Client: My target is an HTH LytTR-type domain-containing protein from Bacteroidota. Its site mixes greasy and aromatic side chains with charged ones, largely along strands. How does a binder cover the former while satisfying the latter?

The target sequence is: MNNNCPSHLSIGRKYFYFSQDIMYFEGSINYTFVHLQTGRKDIMAQTIGRVATKTDEGFVRISRKHLVNRQYIRVVHRDYVELLDKSILPIARRRRGNL

My starting minibinder, 79 residues long, is: QSSYFTINLYIDEDGDDYVFVLEYLENGEKPSREELVSIIREIRRKLKGYPRKFFKDFINMLRIVFGKEEIDAALAEAQ

A model of the two together, with the target as the first chain:
């Protein structure tokens, strides 16, 4: 069932996501894609590093490009994670300890 | 076919930060050249008086989503 209190991720003063709606973030140079559980993909004018500073321990950085919501990880393998939607995201060797 | 994107601009007038959000479904038909030119002209007009970085970021995000060559052609036409 849903959590008892929705968490928000504040991107700017007037824009928010509910954390439970986000499967993962994907960095693209100076911009960040937001992969939502509905299948929608947004892009924001913020770096993934800056986005990472706004998230809590519910999100894990698995590579320079990927910041992943732990709630959406189905299986952790040595070199990648598999998400609930069957997406495969690689784990950088320096980041394996974060999982 | 169908368009599967919307553009939401969230500009914080009082702060250093702003958020451009381009909401789209990846499997949709791309906007036409005419639609891109129209969107670019509208956003340029709306961003008059804001730092040039805002428009640059908007254009760069379009390049990432729809392809650099197509966006650069539309941008040139939108002059």
């Amino acid at each position: 069932m849903n959590n008892n209190c929705p968490s928000h991720l504040s991107i700017g003063r007037k824009y928010f996501y509910f954390s439970q709606d986000i499967m993962y973030f994907e960095g693209s140079i100076n911009y960040t894609f937001v992969h939502l559980q509905t299948g929608r993909k947004d892009i924001m004018a913020q770096t993934i590093g800056r986005v990472a500073t706004k998230t809590d321990e519910g999100f894990v950085r698995i590579s320079r490009k990927h910041l992943v919501n732990r709630q959406y990880i189905r299986v952790v393998h040595r070199d990648y994670v598999e998400l609930l939607d069957k997406s495969i995201l690689p784990i950088a060797r320096r980041r394996r300890g974060n999982l | 076919q169908s368009s599967y994107f919307t553009i939401n601009l969230y500009i914080d007038e009082d702060g250093d930060d702003y958020v451009f959000v381009l909401e789209y479904l990846e499997n949709g038909e791309k906007p036409s050249r005419e639609e891109l030119v129209s969107i670019i002209r509208e956003i340029r007009r709306k961003l008059k008086g804001y730092p040039r970085k805002f428009f640059k970021d908007f254009i760069n995000m379009l390049r990432i989503v729809f392809g650099k060559e197509e966006i650069d052609a539309a941008l040139a036409e939108a002059q």

Consultant: All structures and outcomes here are computed predictions, untested by experiment. Initially, the binder's third strand pairs with the target's backbone at Lys41 and Ile43, while its second helix covers target Tyr31, Phe33 and Ile43. Each trial modifies the incumbent, the best design so far.

Client: Binder Asp17 forms a salt bridge with target Arg50. Is the binder worse after p.Asp17Tyr?

Consultant: No, predicted binding is about the same. Tyrosine rests against Arg50 in a shifted pose, so the salt bridge seems replaceable. The starting design stays.

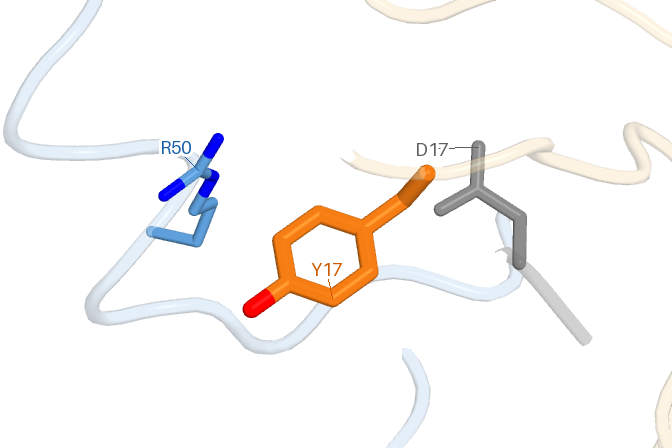
The p.Asp17Tyr replacement near Arg50, with the old side chain gray, the new one orange and target residues blue. In every panel, a dashed line is a polar contact in that particular model; some don't hold up in repeat predictions, and the text doesn't count them.

Client: Binder Leu22 touches target Ile43, and their backbones hydrogen-bond. Would I regret ordering p.Leu22Lys?

Consultant: Probably; predicted binding gets worse. The pose moves, both contacts disappear, and lysine lies near target Arg40. Trading hydrophobic contact for neighbouring positive charges is a likely cause.

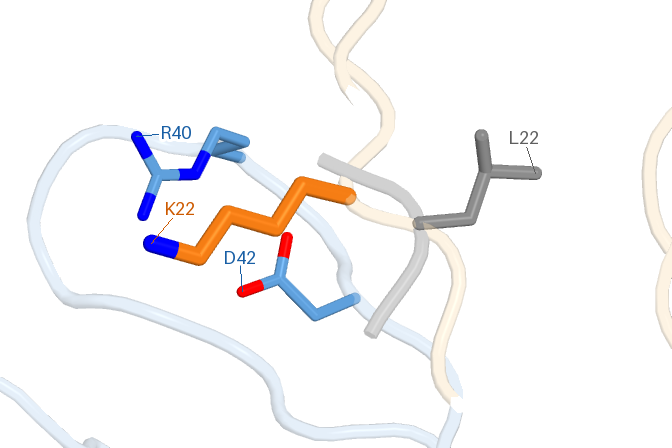
The p.Leu22Lys replacement with target Arg40 and Asp42, old binder overlaid on the new pose.

Client: Binder Asp14 has no lasting target contact, while Glu23 forms a salt bridge with target Arg40 but sits against Asp42. Is p.Asp14Glu + p.Glu23Asp stronger or weaker?

Consultant: Neither; the prediction is comparable to before. Despite a changed pose, Glu14 finds no steady partner, and Asp23 keeps both the attraction and the repulsion.

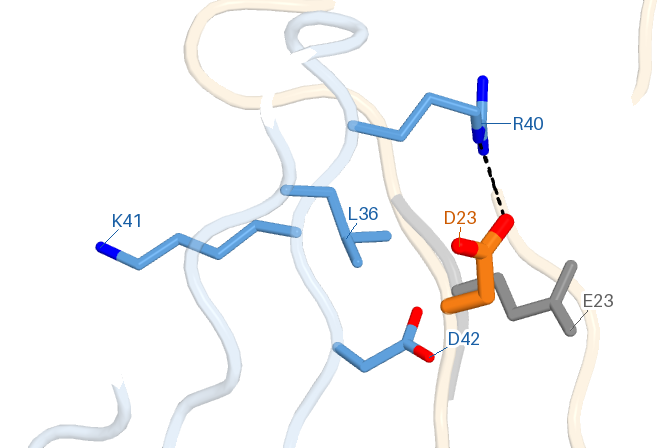
The p.Glu23Asp replacement with target Leu36, Arg40, Lys41 and Asp42, old binder overlaid.

Client: Binder Asn60, in the second helix, touches and hydrogen-bonds to target Tyr31. Does p.Glu23Asp + p.Asn60Phe disrupt association?

Consultant: Yes, modelled association suffers. The binder shifts, Asp23 keeps its charged neighbours, and Phe60 touches Tyr31 without hydrogen-bonding. Since Asp23 is tolerated in the previous pair, I suspect that missing bond, though it isn't isolated.

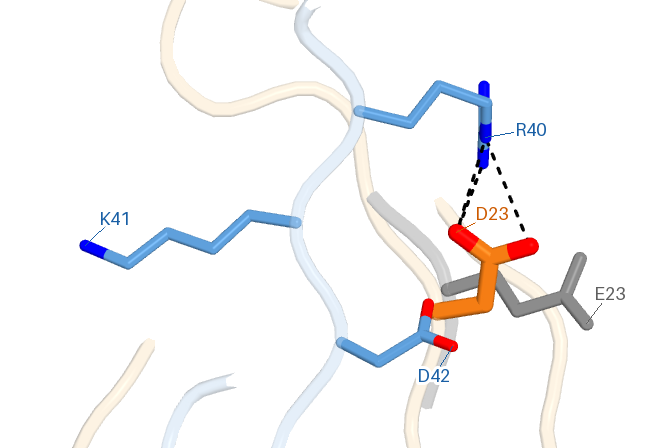
The p.Glu23Asp replacement with target Arg40, Lys41 and Asp42, old binder overlaid.

Client: Binder Asp12, in the second strand, touches target Arg13; helical Ile64 contacts target Tyr31, Phe33 and Ile43. Does p.Asp12Phe + p.Ile64Val compromise recognition?

Consultant: Yes, predicted recognition is compromised. In an altered pose, Phe12 meets target Lys14 and Tyr15, while Val64 keeps isoleucine's partners. The bulky ring or the smaller valine could be responsible.

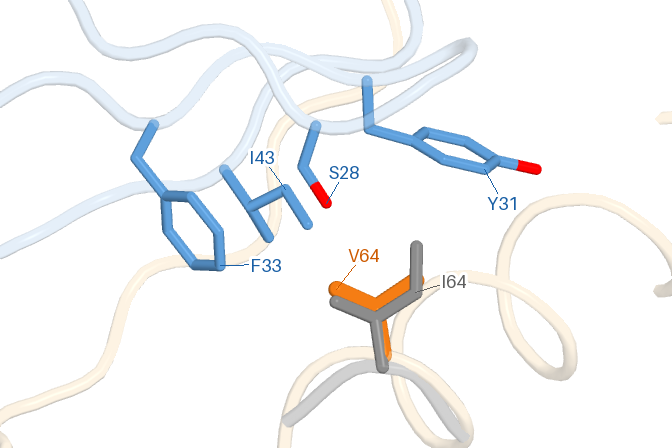
The p.Ile64Val replacement with target Ser28, Tyr31, Phe33 and Ile43, old binder overlaid.

Client: Suppose binder Asp12, beside target Arg13, changes alone. Is p.Asp12Pro worse than the incumbent?

Consultant: No, computed binding is similar. Proline makes no persistent target contact, and binder Asp17 gains a salt bridge with target Lys54. Asp12 appears dispensable.

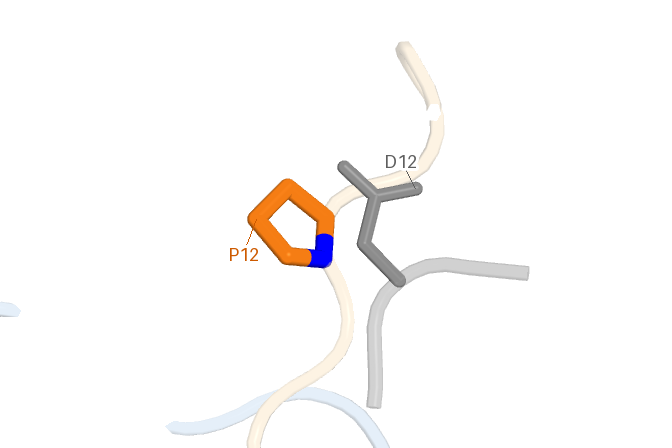
The p.Asp12Pro replacement, old binder overlaid, with no target residue near enough to draw.

Client: Back to binder Glu23, between target Arg40 and Asp42. Is p.Glu23Ser an order I'd regret?

Consultant: No, predicted binding improves, making this the incumbent. Serine still touches Arg40 and hydrogen-bonds to Asp42. Replacing repulsion with a hydrogen bond probably outweighs the lost salt bridge; aspartate offers no such relief.

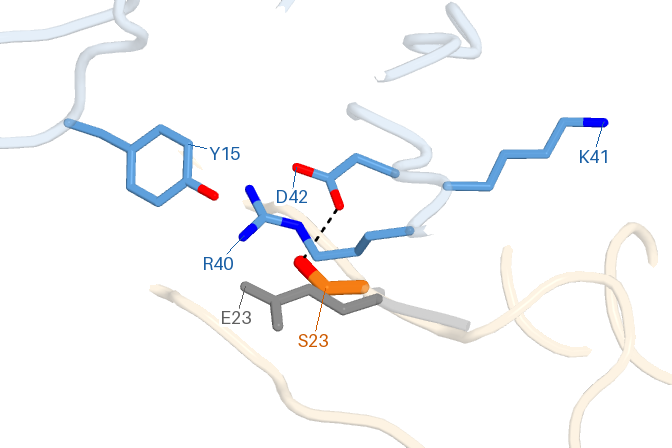
The p.Glu23Ser replacement with target Tyr15, Arg40, Lys41 and Asp42.

Client: Binder Val19, in the third strand, rests on target Ile11 and Tyr15. Would you call p.Val19Gly stronger or weaker?

Consultant: Weaker, by prediction. The binder repositions, and glycine only grazes target Ala45. Removing the side chain likely sacrifices hydrophobic contact and loosens the strand.

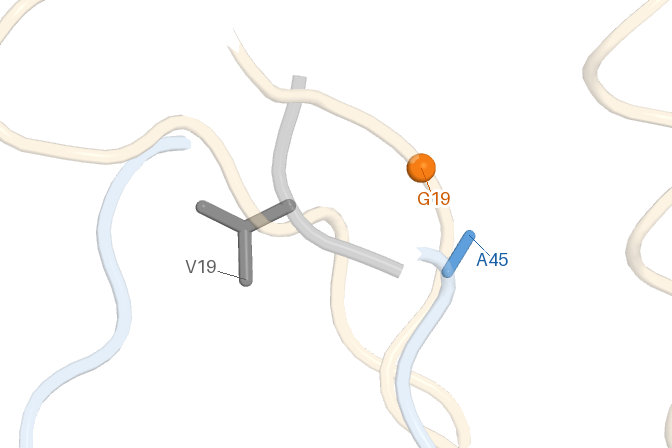
The p.Val19Gly replacement with target Ala45, old binder overlaid.

Client: Binder Asn8 contacts target Tyr15, and Leu25 brushes target Gly39 and Arg40. Does p.Asn8Gln + p.Leu25Asp disrupt association?

Consultant: Yes, it is predicted to. Gln8 still meets Tyr15, Asp25 skims Arg40, and binder Ser23 stops resting on Arg40. These small changes don't clearly explain the decline.

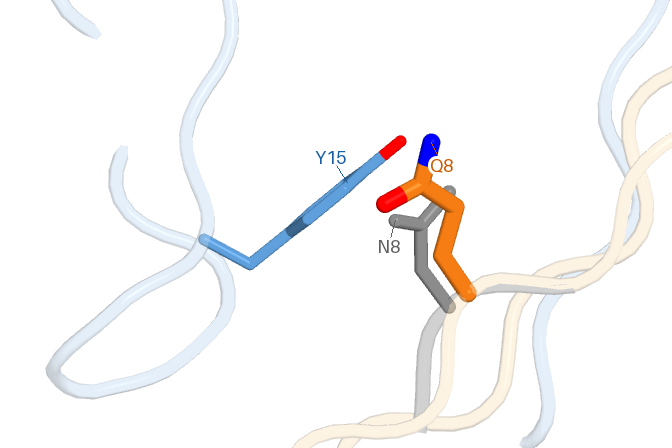
The p.Asn8Gln replacement with target Tyr15.

Client: Consider binder Asn60 again, hydrogen-bonded to target Tyr31. Does p.Asn60Asp compromise recognition?

Consultant: No, modelled recognition is essentially unaffected. Aspartate preserves the contact and the hydrogen bond, consistent with this position suiting a partner for tyrosine's hydroxyl.

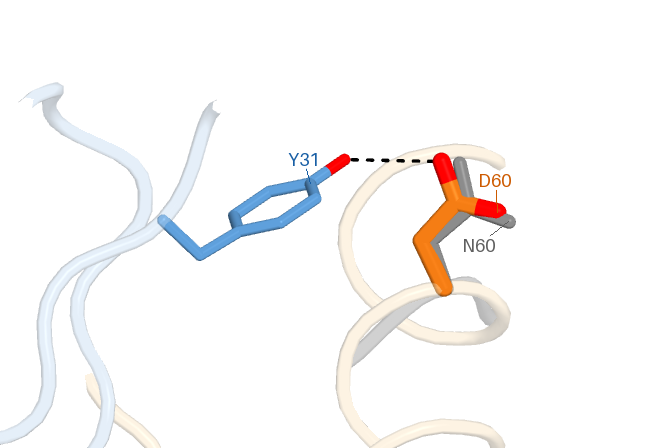
The p.Asn60Asp replacement with target Tyr31.

Client: Binder Asp12 now just grazes target Arg13, while Val21 contacts target Tyr15, Asp42 and Met44. Does p.Asp12Val + p.Val21Ile make a worse binder?

Consultant: No, it is predicted to bind better and becomes the incumbent. Val12 reaches target Ile11, Gly12 and Tyr15, and Ile21 keeps valine's partners. Binder Glu13 gains backbone pairing with target Arg13, and binder Asp14 forms salt bridges with target Arg50 and Lys54. Both replacements are branched, hydrophobic and suited to strands, which may help, but neither can be credited alone.

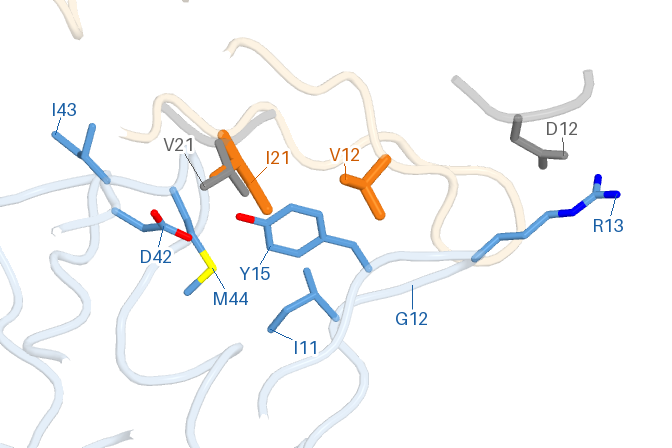
The p.Asp12Val + p.Val21Ile replacements with target Ile11, Gly12, Arg13, Tyr15, Asp42, Ile43 and Met44.

Client: Binder Tyr24 lies against target Lys41, with their backbones hydrogen-bonded. Would I regret p.Tyr24Phe?

Consultant: Probably; predicted binding gets far worse. Phenylalanine leaves Lys41 for target Ile43, and binder Glu26 loses its backbone bond to target Gly39. That end of the strand pairing seems to unravel, though the contacts don't reveal why the hydroxyl matters.

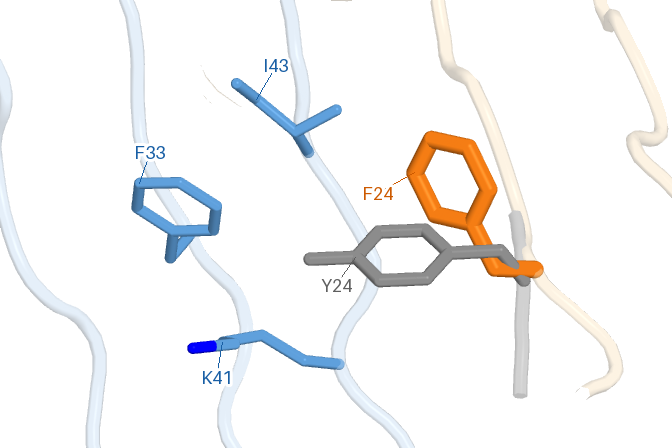
The p.Tyr24Phe replacement with target Phe33, Lys41 and Ile43.

Client: Binder Ile21 sits against target Tyr15, Asp42 and Met44. Is p.Ile21Phe stronger or weaker?

Consultant: Much weaker, in the prediction. The ring keeps Tyr15 and Met44 but exchanges Asp42 for target Ile11. Hydrogen bonds from binder Ser23 to target Arg40 and binder Glu26 to target Gly39 vanish. Its bulk probably pries the strands apart.

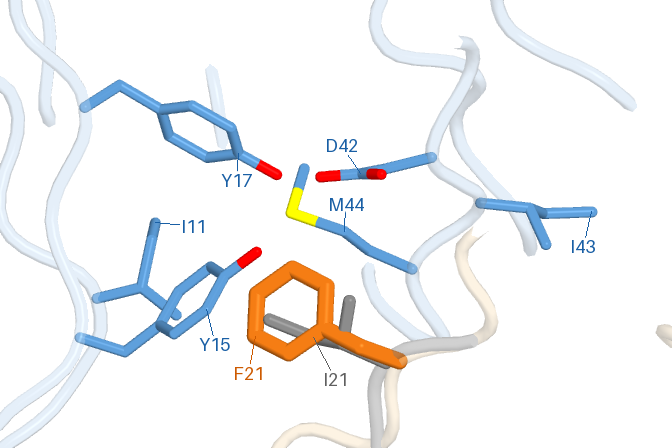
The p.Ile21Phe replacement with target Ile11, Tyr15, Tyr17, Asp42, Ile43 and Met44.

Client: Binder Thr6, in a loop, has no stable target contact. Does p.Thr6Gly disrupt association?

Consultant: No, computed association improves, and this becomes the incumbent. Glycine's backbone hydrogen-bonds to target Arg40, perhaps because the loop can bend more freely. Binder Asp57 and Met61 also settle against target Ala45, although binder Glu26 loses its salt bridge with target Lys41.

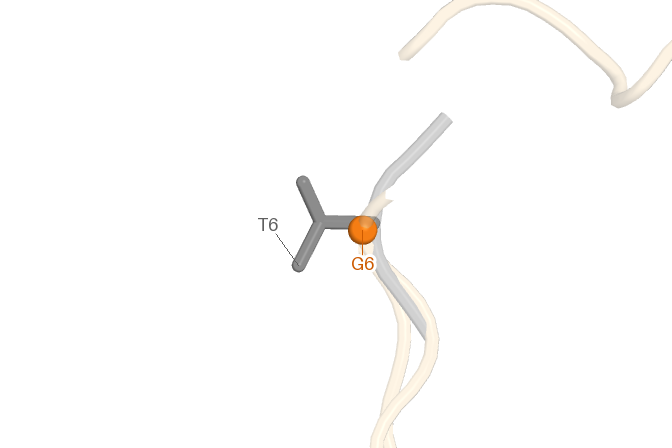
The p.Thr6Gly replacement, with no target residue near enough to draw.

Client: Binder Leu25 now rests on target Arg40. Does p.Leu25Asp alone compromise recognition?

Consultant: No, predicted recognition holds. Aspartate only brushes target Gly39 and Arg40, while binder Glu26 regains its salt bridge. This casts suspicion on Gln8 in the earlier pair, but the surrounding design has changed.

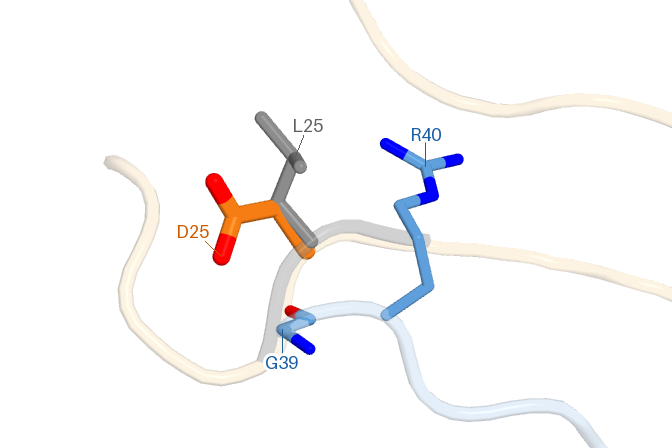
The p.Leu25Asp replacement with target Gly39 and Arg40.

Client: Binder Ser38 and Glu70, in the first and third helices, have no consistent target contacts. Is the binder worse after p.Ser38Ala + p.Glu70Arg?

Consultant: No, expected binding is about the same. Neither new residue engages the target steadily, which presumably explains it.

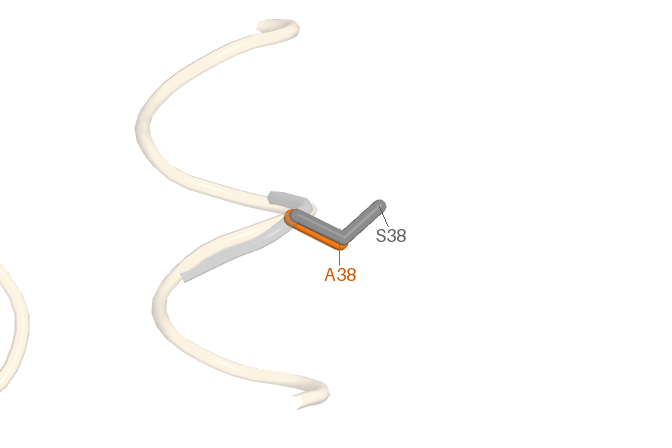
The p.Ser38Ala replacement, with no target residue near enough to draw.

Client: Binder Met61, in the second helix, covers target Tyr31, Ile43, Met44 and Ala45. Would I regret p.Met61Trp?

Consultant: Not really; predicted binding is unchanged. Tryptophan covers the same residues, while some contacts elsewhere rearrange. There seems to be room for bulk here, without reward.

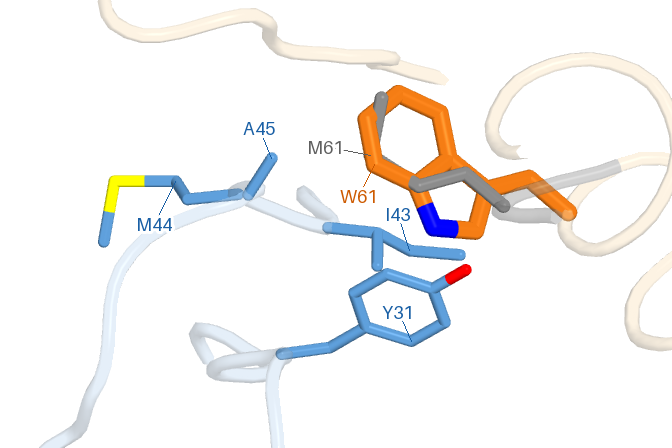
The p.Met61Trp replacement with target Tyr31, Ile43, Met44 and Ala45.

Client: Which design comes out best overall?

Consultant: The one carrying p.Thr6Gly + p.Asp12Val + p.Val21Ile + p.Glu23Ser. It is predicted to bind far better than the start, with a confidently modelled interface.

Its sequence is: QSSYFGINLYIVEDGDDYVFILSYLENGEKPSREELVSIIREIRRKLKGYPRKFFKDFINMLRIVFGKEEIDAALAEAQ

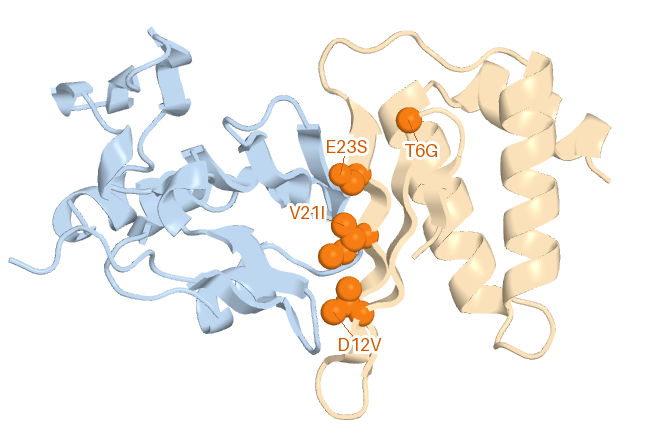
The final complex, target pale blue and binder pale orange, with side chains that differ from the start as orange spheres.

Client: So what does this target want from a binder?

Consultant: The predictions favor a strand paired along target Gly39 to Ala45. On that binder strand, they favor Val19 toward target Ile11, a moderately sized branched residue at 21, hydrophobic Leu22 against target Ile43, a small neutral hydrogen-bonding residue at 23 beside target Asp42, and tyrosine at 24 against target Lys41.

Around it, they favor a flexible Gly6 and, as tested together with Ile21, Val12 near target Tyr15. The binder's helix covers target Tyr31 and Ile43 with hydrophobic residues at 61 and 64, while asparagine or aspartate at 60 hydrogen-bonds to Tyr31. Binder Asp14 and Asp17 complement target Arg50, though the charge at 17 appears optional.

They argue against glycine at binder position 19, lysine at 22, an acid at 23 and, most strongly, phenylalanine at 21 or 24, where predicted binding falls sharply as the strand pairing frays.